Q: The target is a TIGR03792 family protein from Actinomycetota, possibly a single domain: MPINVLSSAMDVPDGWVNTKQLYPMDPPLAVEHLVYEVRASVFDHWRATEFEMWTKGEADRFPGFVGKETWVKDLGEWRQVSIVIYWRTLDDWLGIDPAWLDAQEARFAEIVGADNVRLVSAGHDDGHHWFKISEYR

The starting design is an 86-residue minibinder: MRLRLYQGDDGRSYLEIRLDDGHAVSIAFTMSPSEILAALRSFFDEYGTEDDIREAAEEVAEMMRKSRSARRFLRPVLEALRELLR

Predicted structure:
Amino acid sequence: MPINVLSSAMDVPDGWVNTKQLYPMDPPLAVEHLVYEVRASVFDHWRATEFEMWTKGEADRFPGFVGKETWVKDLGEWRQVSIVIYWRTLDDWLGIDPAWLDAQEARFAEIVGADNVRLVSAGHDDGHHWFKISEYR
Amino acid sequence: MRLRLYQGDDGRSYLEIRLDDGHAVSIAFTMSPSEILAALRSFFDEYGTEDDIREAAEEVAEMMRKSRSARRFLRPVLEALRELLR
């Protein structure tokens, strides 16, 4: 059994320095989480359209839009997409004009094809909301 | 009558419509509009009244006003309920 070396440095690669920082969210960011399934055959078209109409469309229109992450899982004919949107406050998210949302949703469905995208789940399905409290990167 | 959204063990979200006598139907978010209509027609034909269908449509419309994320799913549900009232 090796003897304990009280003065040894941690074993890290030469020249490695951890440069990550903690970014606390104070107040916490409200989280909108949506899960979709998108036909693989239209995924590139969906991705480009979704960025222009929803990501930029919301970011350009709503000062409360803080950021967005999009995750994908390949299921063969379908790709599952997890969309996470960070809002400055819950009211910034929930106060979005329903008429604007309806119009955007109808236009989006026309462009990508309503049968090519289906909603799997929406956030706060259990009546509780997620909040992002920090990021370490 | 009670309506609720829930997430099943399969990771999908559902709308449950529960009548006062305890009969209930669950509509998955992933169902097509034609599947939604067929399920609701079958359920209300067997267990519901016209007043139940009208109450369900009113409740779904209210949920659409309160829930931004679920509106895309709730719209075909509302349309199916209104079709049943013809």

Where do they meet?

A: The target offers a strand from Arg118 to Ala122, a loop carrying His124 and Asp125, and helices with hydrophobic Trp93, Leu94 and Leu101 and acidic Asp102 and Glu105. The binder's Ser13 pairs backbones with target Val120, while its third helix faces those helical acids. All structures and outcomes here are computed predictions, plausible but never measured.

Q: With that design as the template, what do the binder mutations Ser67→Thr and Arg71→Asn do?

A: Predicted affinity is about unchanged, and neither is kept. Loop position 67 has no stable partner either way. In the third helix, Asn71 gives up a salt bridge to target Asp102, perhaps tolerably because binder Arg75 also pairs with that acid.

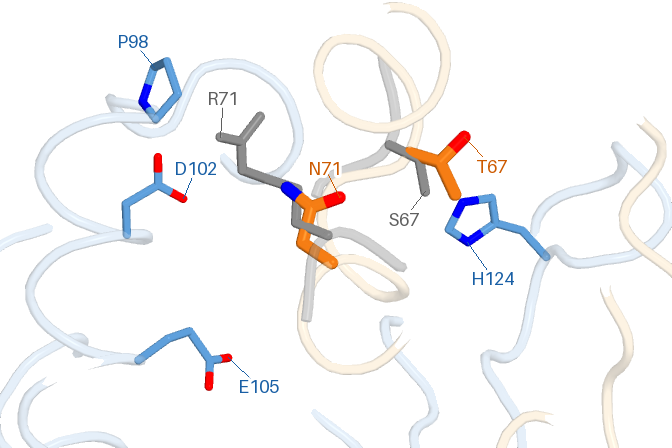
Ser67→Thr and Arg71→Asn, with old side chains gray, new ones orange, and target Pro98, Asp102, Glu105 and His124 blue. Dashes in these pictures mark polar contacts in a single prediction; the discussion ignores those that don't recur across predictions.

Q: What about Thr30→Ala?

A: It is expected to make little difference, so the template stays. This loop residue stops packing against target Val120, retains Arg118 and adds a backbone hydrogen bond to Leu119, possibly an even trade.

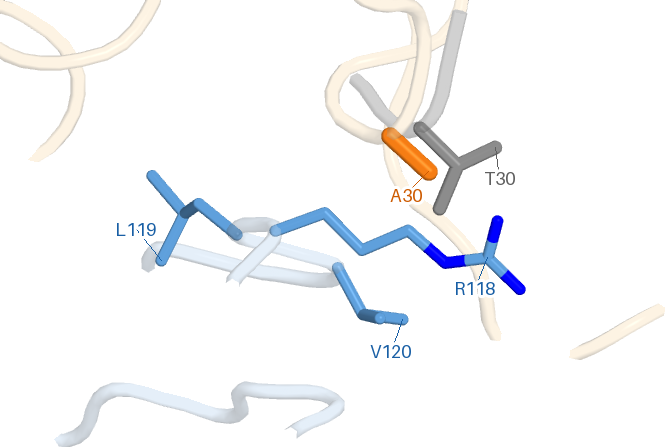
Thr30→Ala beside target Arg118, Leu119 and Val120.

Q: And Arg68→Pro with Lys replacing arginine in Arg72→Lys?

A: Predicted binding is stronger, and this becomes the template. Loop residue 68 trades salt bridges to target Glu32 and Glu58, and packing around Trp93, for contact with Leu94. Lys72 leaves target Tyr36 but forms a salt bridge with Glu105. Proline may steady the loop against a nonpolar surface, though either mutation could be responsible.

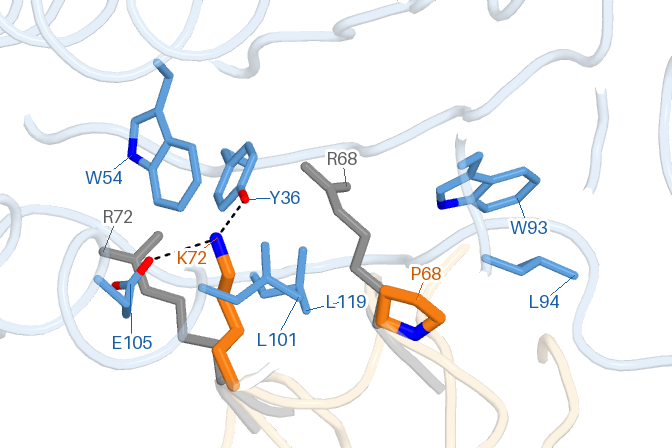
Arg68→Pro and Arg72→Lys near target Tyr36, Trp93, Leu94 and Glu105.

Q: What does Arg12→Phe do in the second strand?

A: Predicted affinity falls sharply, so Arg12 stays. Arginine lies against target Val120, close to the similarly charged Arg118. Phenylalanine would remove that repulsion, yet no reliable binding arrangement emerges. The contacts don't explain why.

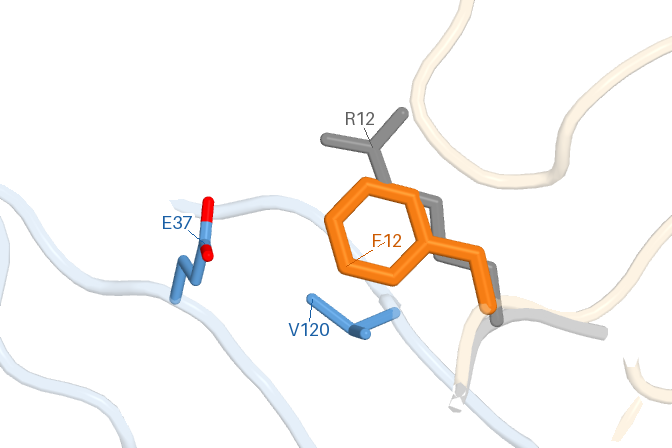
Arg12→Phe with target Glu37 and Val120.

Q: Suppose Gln7→Arg accompanies Arg12→Phe?

A: The pair is expected to hurt badly and is dropped. Gln7, in the first strand, hydrogen-bonds to target Ser121, but the variant cannot be placed with confidence. Phe12 alone could account for that.

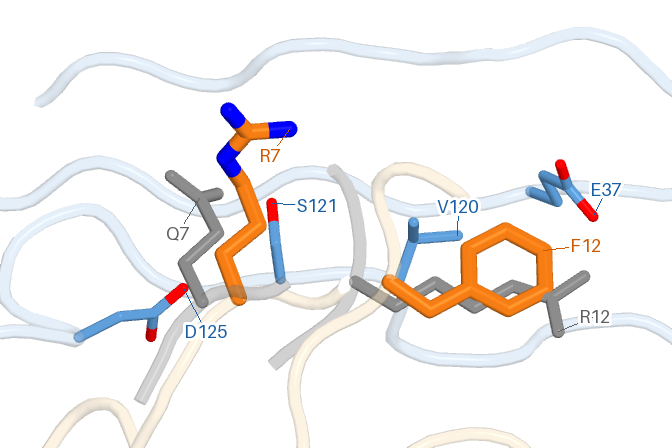
Gln7→Arg and Arg12→Phe near target Glu37, Val120, Ser121 and Asp125.

Q: And Arg12→Phe with Pro68→Arg?

A: Predicted binding is again far weaker than the template's, with no dependable pose. The proline that meets target Leu94 is gone, but Phe12 obscures any separate cost.

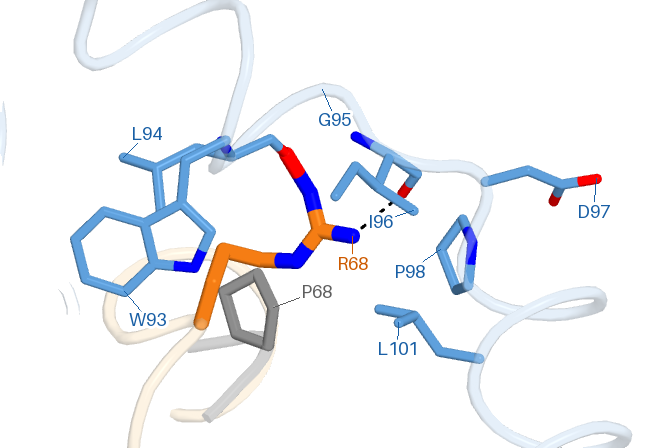
Pro68→Arg near target Trp93, Leu94, Pro98 and Leu101.

Q: How do Leu5→Ile and Ser13→Asn fare?

A: They are expected to reduce affinity greatly, and neither is kept. Leu5, in the first strand, only grazes target Asp125 and Asp126, whereas Ser13 hydrogen-bonds to Val120, Ser121 and Ala122. Larger asparagine may crowd this strand pairing, but the variant's placement is uncertain and neither mutation is tested alone.

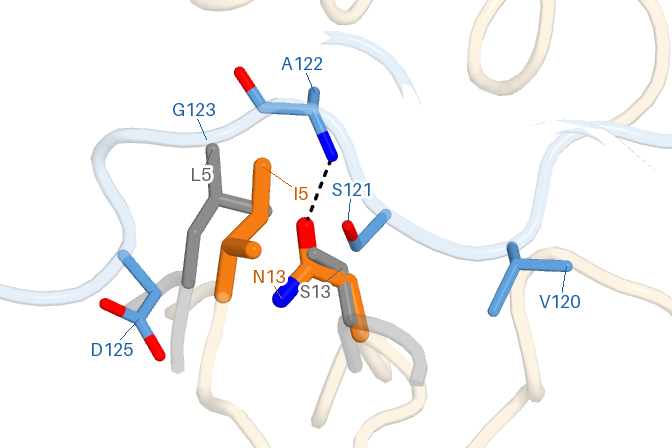
Leu5→Ile and Ser13→Asn beside target Val120, Ser121, Ala122 and Asp125.

Q: What about Pro68→Arg with Ala70→Phe?

A: Predicted affinity falls steeply, leaving the template as it is. Pro68 rests on target Leu94, and Ala70 brushes Ala122. Enlarging both loop residues yields no trustworthy pose, so the cause is unclear.

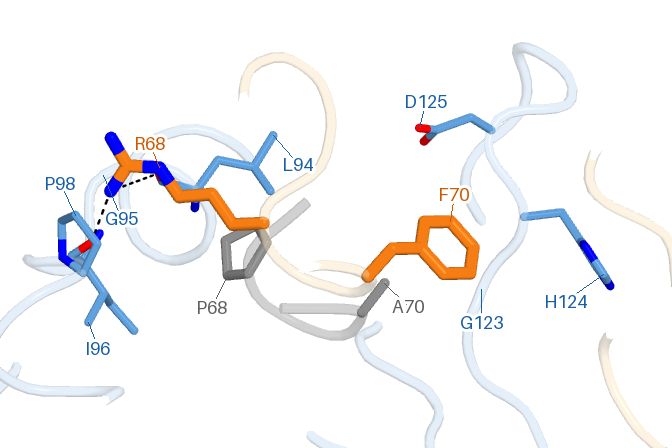
Pro68→Arg and Ala70→Phe near target Leu94, Pro98 and His124.

Q: What does Gln7→Arg do alone?

A: It is expected to hurt and is set aside. Arg7 gains a salt bridge to target Asp125, but binder positions 7 and 13 both lose hydrogen bonds to target Ser121. The charge pair may not repay that loss.

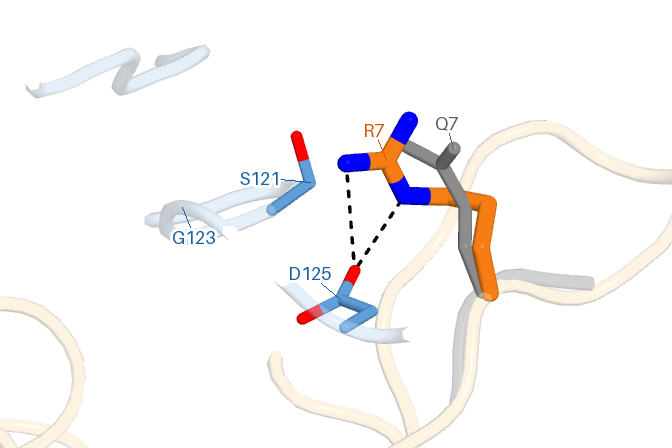
Gln7→Arg with target Ser121, Gly123 and Asp125.

Q: And Gln7→Arg together with Ala70→Phe?

A: Predicted affinity rises, and both enter the template. Phe70 packs against target Ala122 and His124, a surface alanine scarcely reaches. Arg7 pairs with target Asp125 and now hydrogen-bonds to the Ala122 backbone too. Comparison with the previous round credits Phe70, at least alongside Arg7, and suggests that its earlier poor showing depends on its companions.

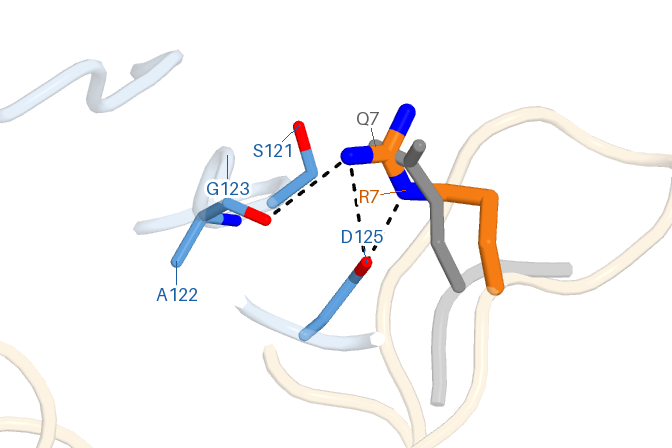
Gln7→Arg beside target Ser121, Ala122, Gly123 and Asp125.

Q: What happens with Pro76→Glu?

A: Predicted binding is much stronger, and Glu76 is carried forward. Neither residue has a lasting target contact. Nearby, binder Arg71 gains packing against target Asp102, while binder Lys72 loses its salt bridge, which hardly explains the gain. Position 76 lies in the third helix, so replacing proline, which cannot donate a backbone hydrogen bond, may stabilize that helix.

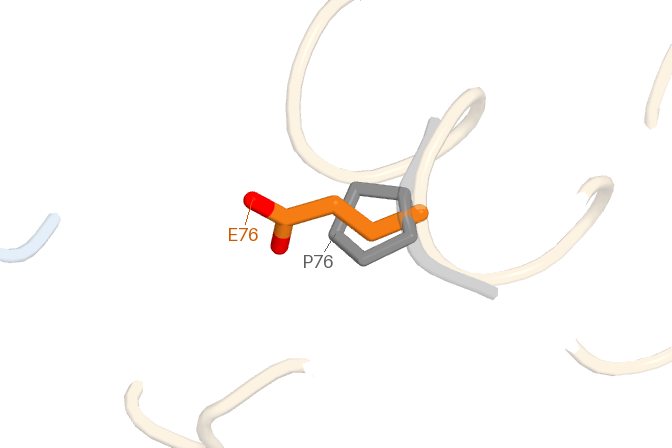
Pro76→Glu, with no target residue near enough to draw.

Q: How about Arg7→Asn and Pro68→Glu?

A: These are expected to hurt greatly and are discarded. Asn7 only skims the target, losing the Asp125 salt bridge, and binder Leu5 and Ser13 also lose their hold on that acid. Glu68 barely reaches target Leu94. Lost charge pairing and lost nonpolar packing could both contribute.

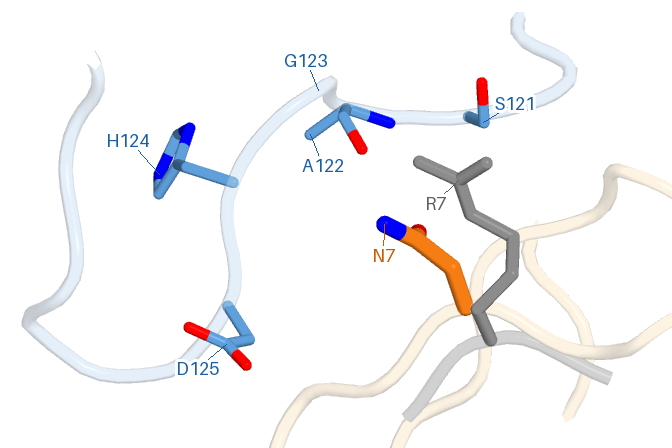
Arg7→Asn along target Ser121 through Asp125.

Q: And Arg12→Tyr with Pro68→Lys?

A: Predicted affinity falls a long way, so the template holds. Tyr12 hydrogen-bonds to target Glu37 and touches Val120, while Lys68 reaches the Leu94 backbone, Pro98 and Leu101. However, binder Ser13 and Ser69 lose hydrogen bonds to target Ala122 and Trp93, respectively. The new contacts may come at the expense of better ones.

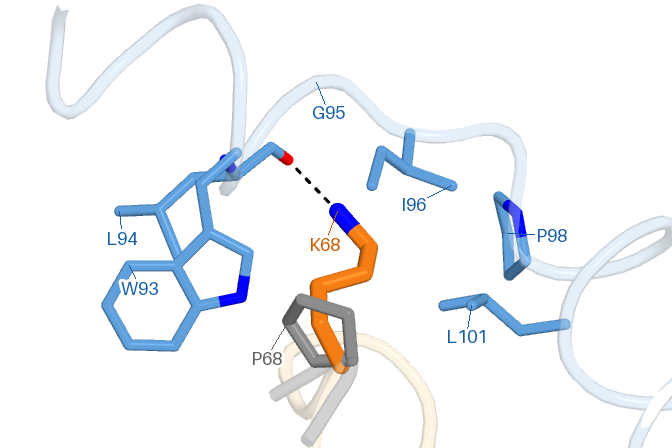
Pro68→Lys near target Trp93, Leu94, Pro98 and Leu101.

Q: What about Arg12→Thr and Thr30→Ser?

A: Predicted binding is weaker, and neither stays. Thr12 removes the positive charge near target Arg118 but hardly touches Val120. Ser30 exchanges packing on both for a backbone hydrogen bond with target Leu119. The smaller side chains may cover this strand less well.

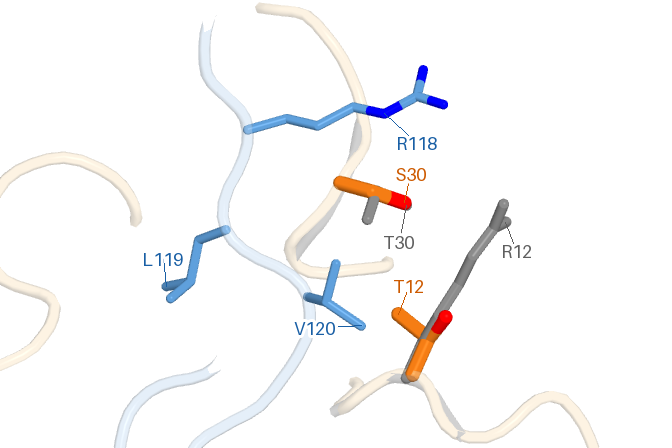
Arg12→Thr and Thr30→Ser beside target Arg118, Leu119 and Val120.

Q: What follows from Arg7→Lys with Arg75→Pro?

A: They are expected to reduce affinity severely and are not adopted. Lys7 still touches target Asp125 but lacks arginine's salt bridge and its bond to the Ala122 backbone. Pro75 loses the salt bridge to target Asp102 and may distort the third helix. Their shares cannot be separated.

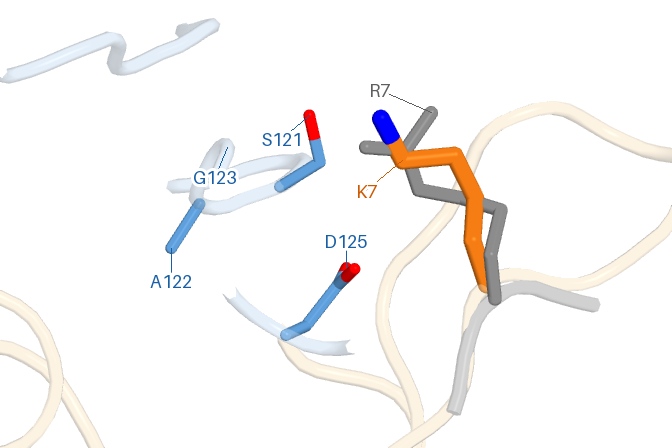
Arg7→Lys with target Ser121, Ala122, Gly123 and Asp125.

Q: And Tyr6→Asn with Thr30→Met?

A: Predicted affinity falls, so both are left out. Met30 preserves packing on target Arg118 and Val120 and adds a backbone bond to Leu119. Position 6, in the first strand, grazes target Asp125 either way, though binder Arg7 slips off Ser121. These contacts explain little, and losing tyrosine might instead unsettle the binder's own fold.

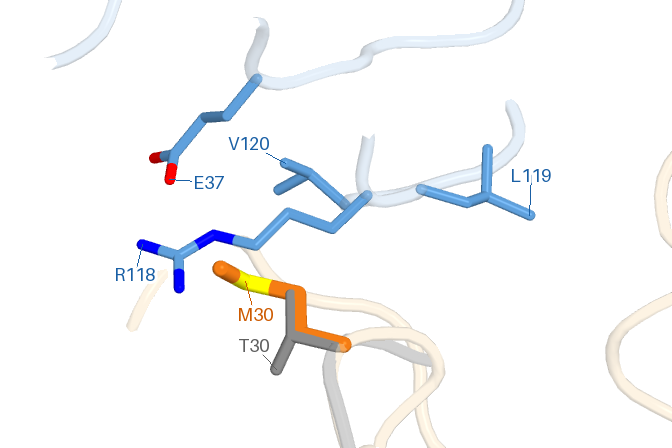
Thr30→Met near target Glu37, Arg118, Leu119 and Val120.

Q: What do Leu5→Pro and Gly11→Pro do?

A: Predicted binding is far weaker, with no credible pose, and the template stands. Leu5 normally lies against target Asp125, and Gly11 lightly touches Val120 and Ser121. Both sit in binder strands, where proline probably disrupts the sheet's hydrogen bonding.

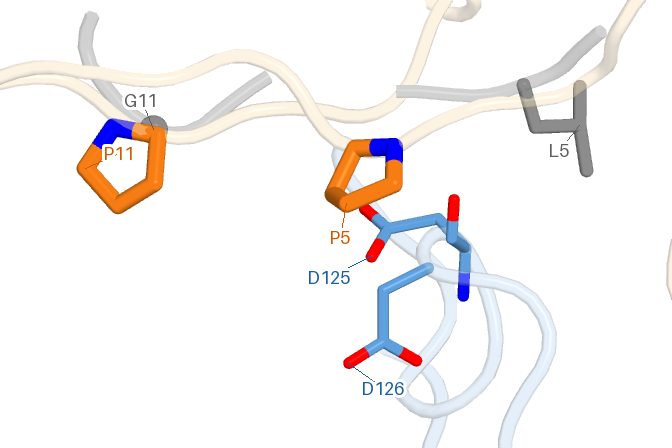
Leu5→Pro and Gly11→Pro laid onto the template's pose, with target Asp125 and Asp126.

Q: Which design comes out best overall?

A: The one carrying Gln7→Arg, Arg68→Pro, Ala70→Phe, Arg72→Lys and Pro76→Glu, with a confidently modelled interface and much stronger predicted binding than the start: MRLRLYRGDDGRSYLEIRLDDGHAVSIAFTMSPSEILAALRSFFDEYGTEDDIREAAEEVAEMMRKSPSFRKFLREVLEALRELLR

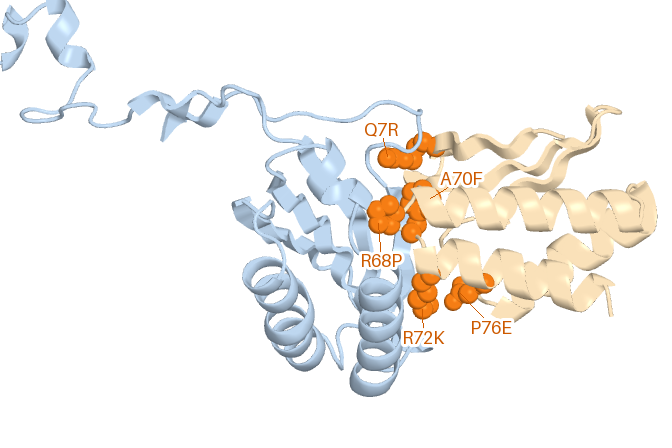
The final complex, with the target pale blue, the binder pale orange and side chains that differ from the start as orange spheres.

Q: So what does this target want from a binder?

A: The predictions favor small, polar Ser13 pairing with the target strand at Val120, with Phe29 and Thr30 packing alongside. They favor aromatic Phe70 against target Ala122 and His124 and, in its company, Arg7 reaching Asp125. In the binder's loop, nonpolar Pro68 meets target Leu94, and Ser69 hydrogen-bonds to Glu32 and Trp93. Basic residues at binder positions 71, 72 and 75 face target Asp102 and Glu105, although Arg71 appears dispensable in the starting design. Glutamate is strongly preferred to proline at 76, despite making no steady contact.

The predictions argue against phenylalanine in place of binder Arg12, even though that arginine sits near a like charge. Less certainly, since the mutations come in pairs, they also discourage other replacements at 12, enlarging Ser13, putting a charge back at 68, and adding prolines to the strands or third helix.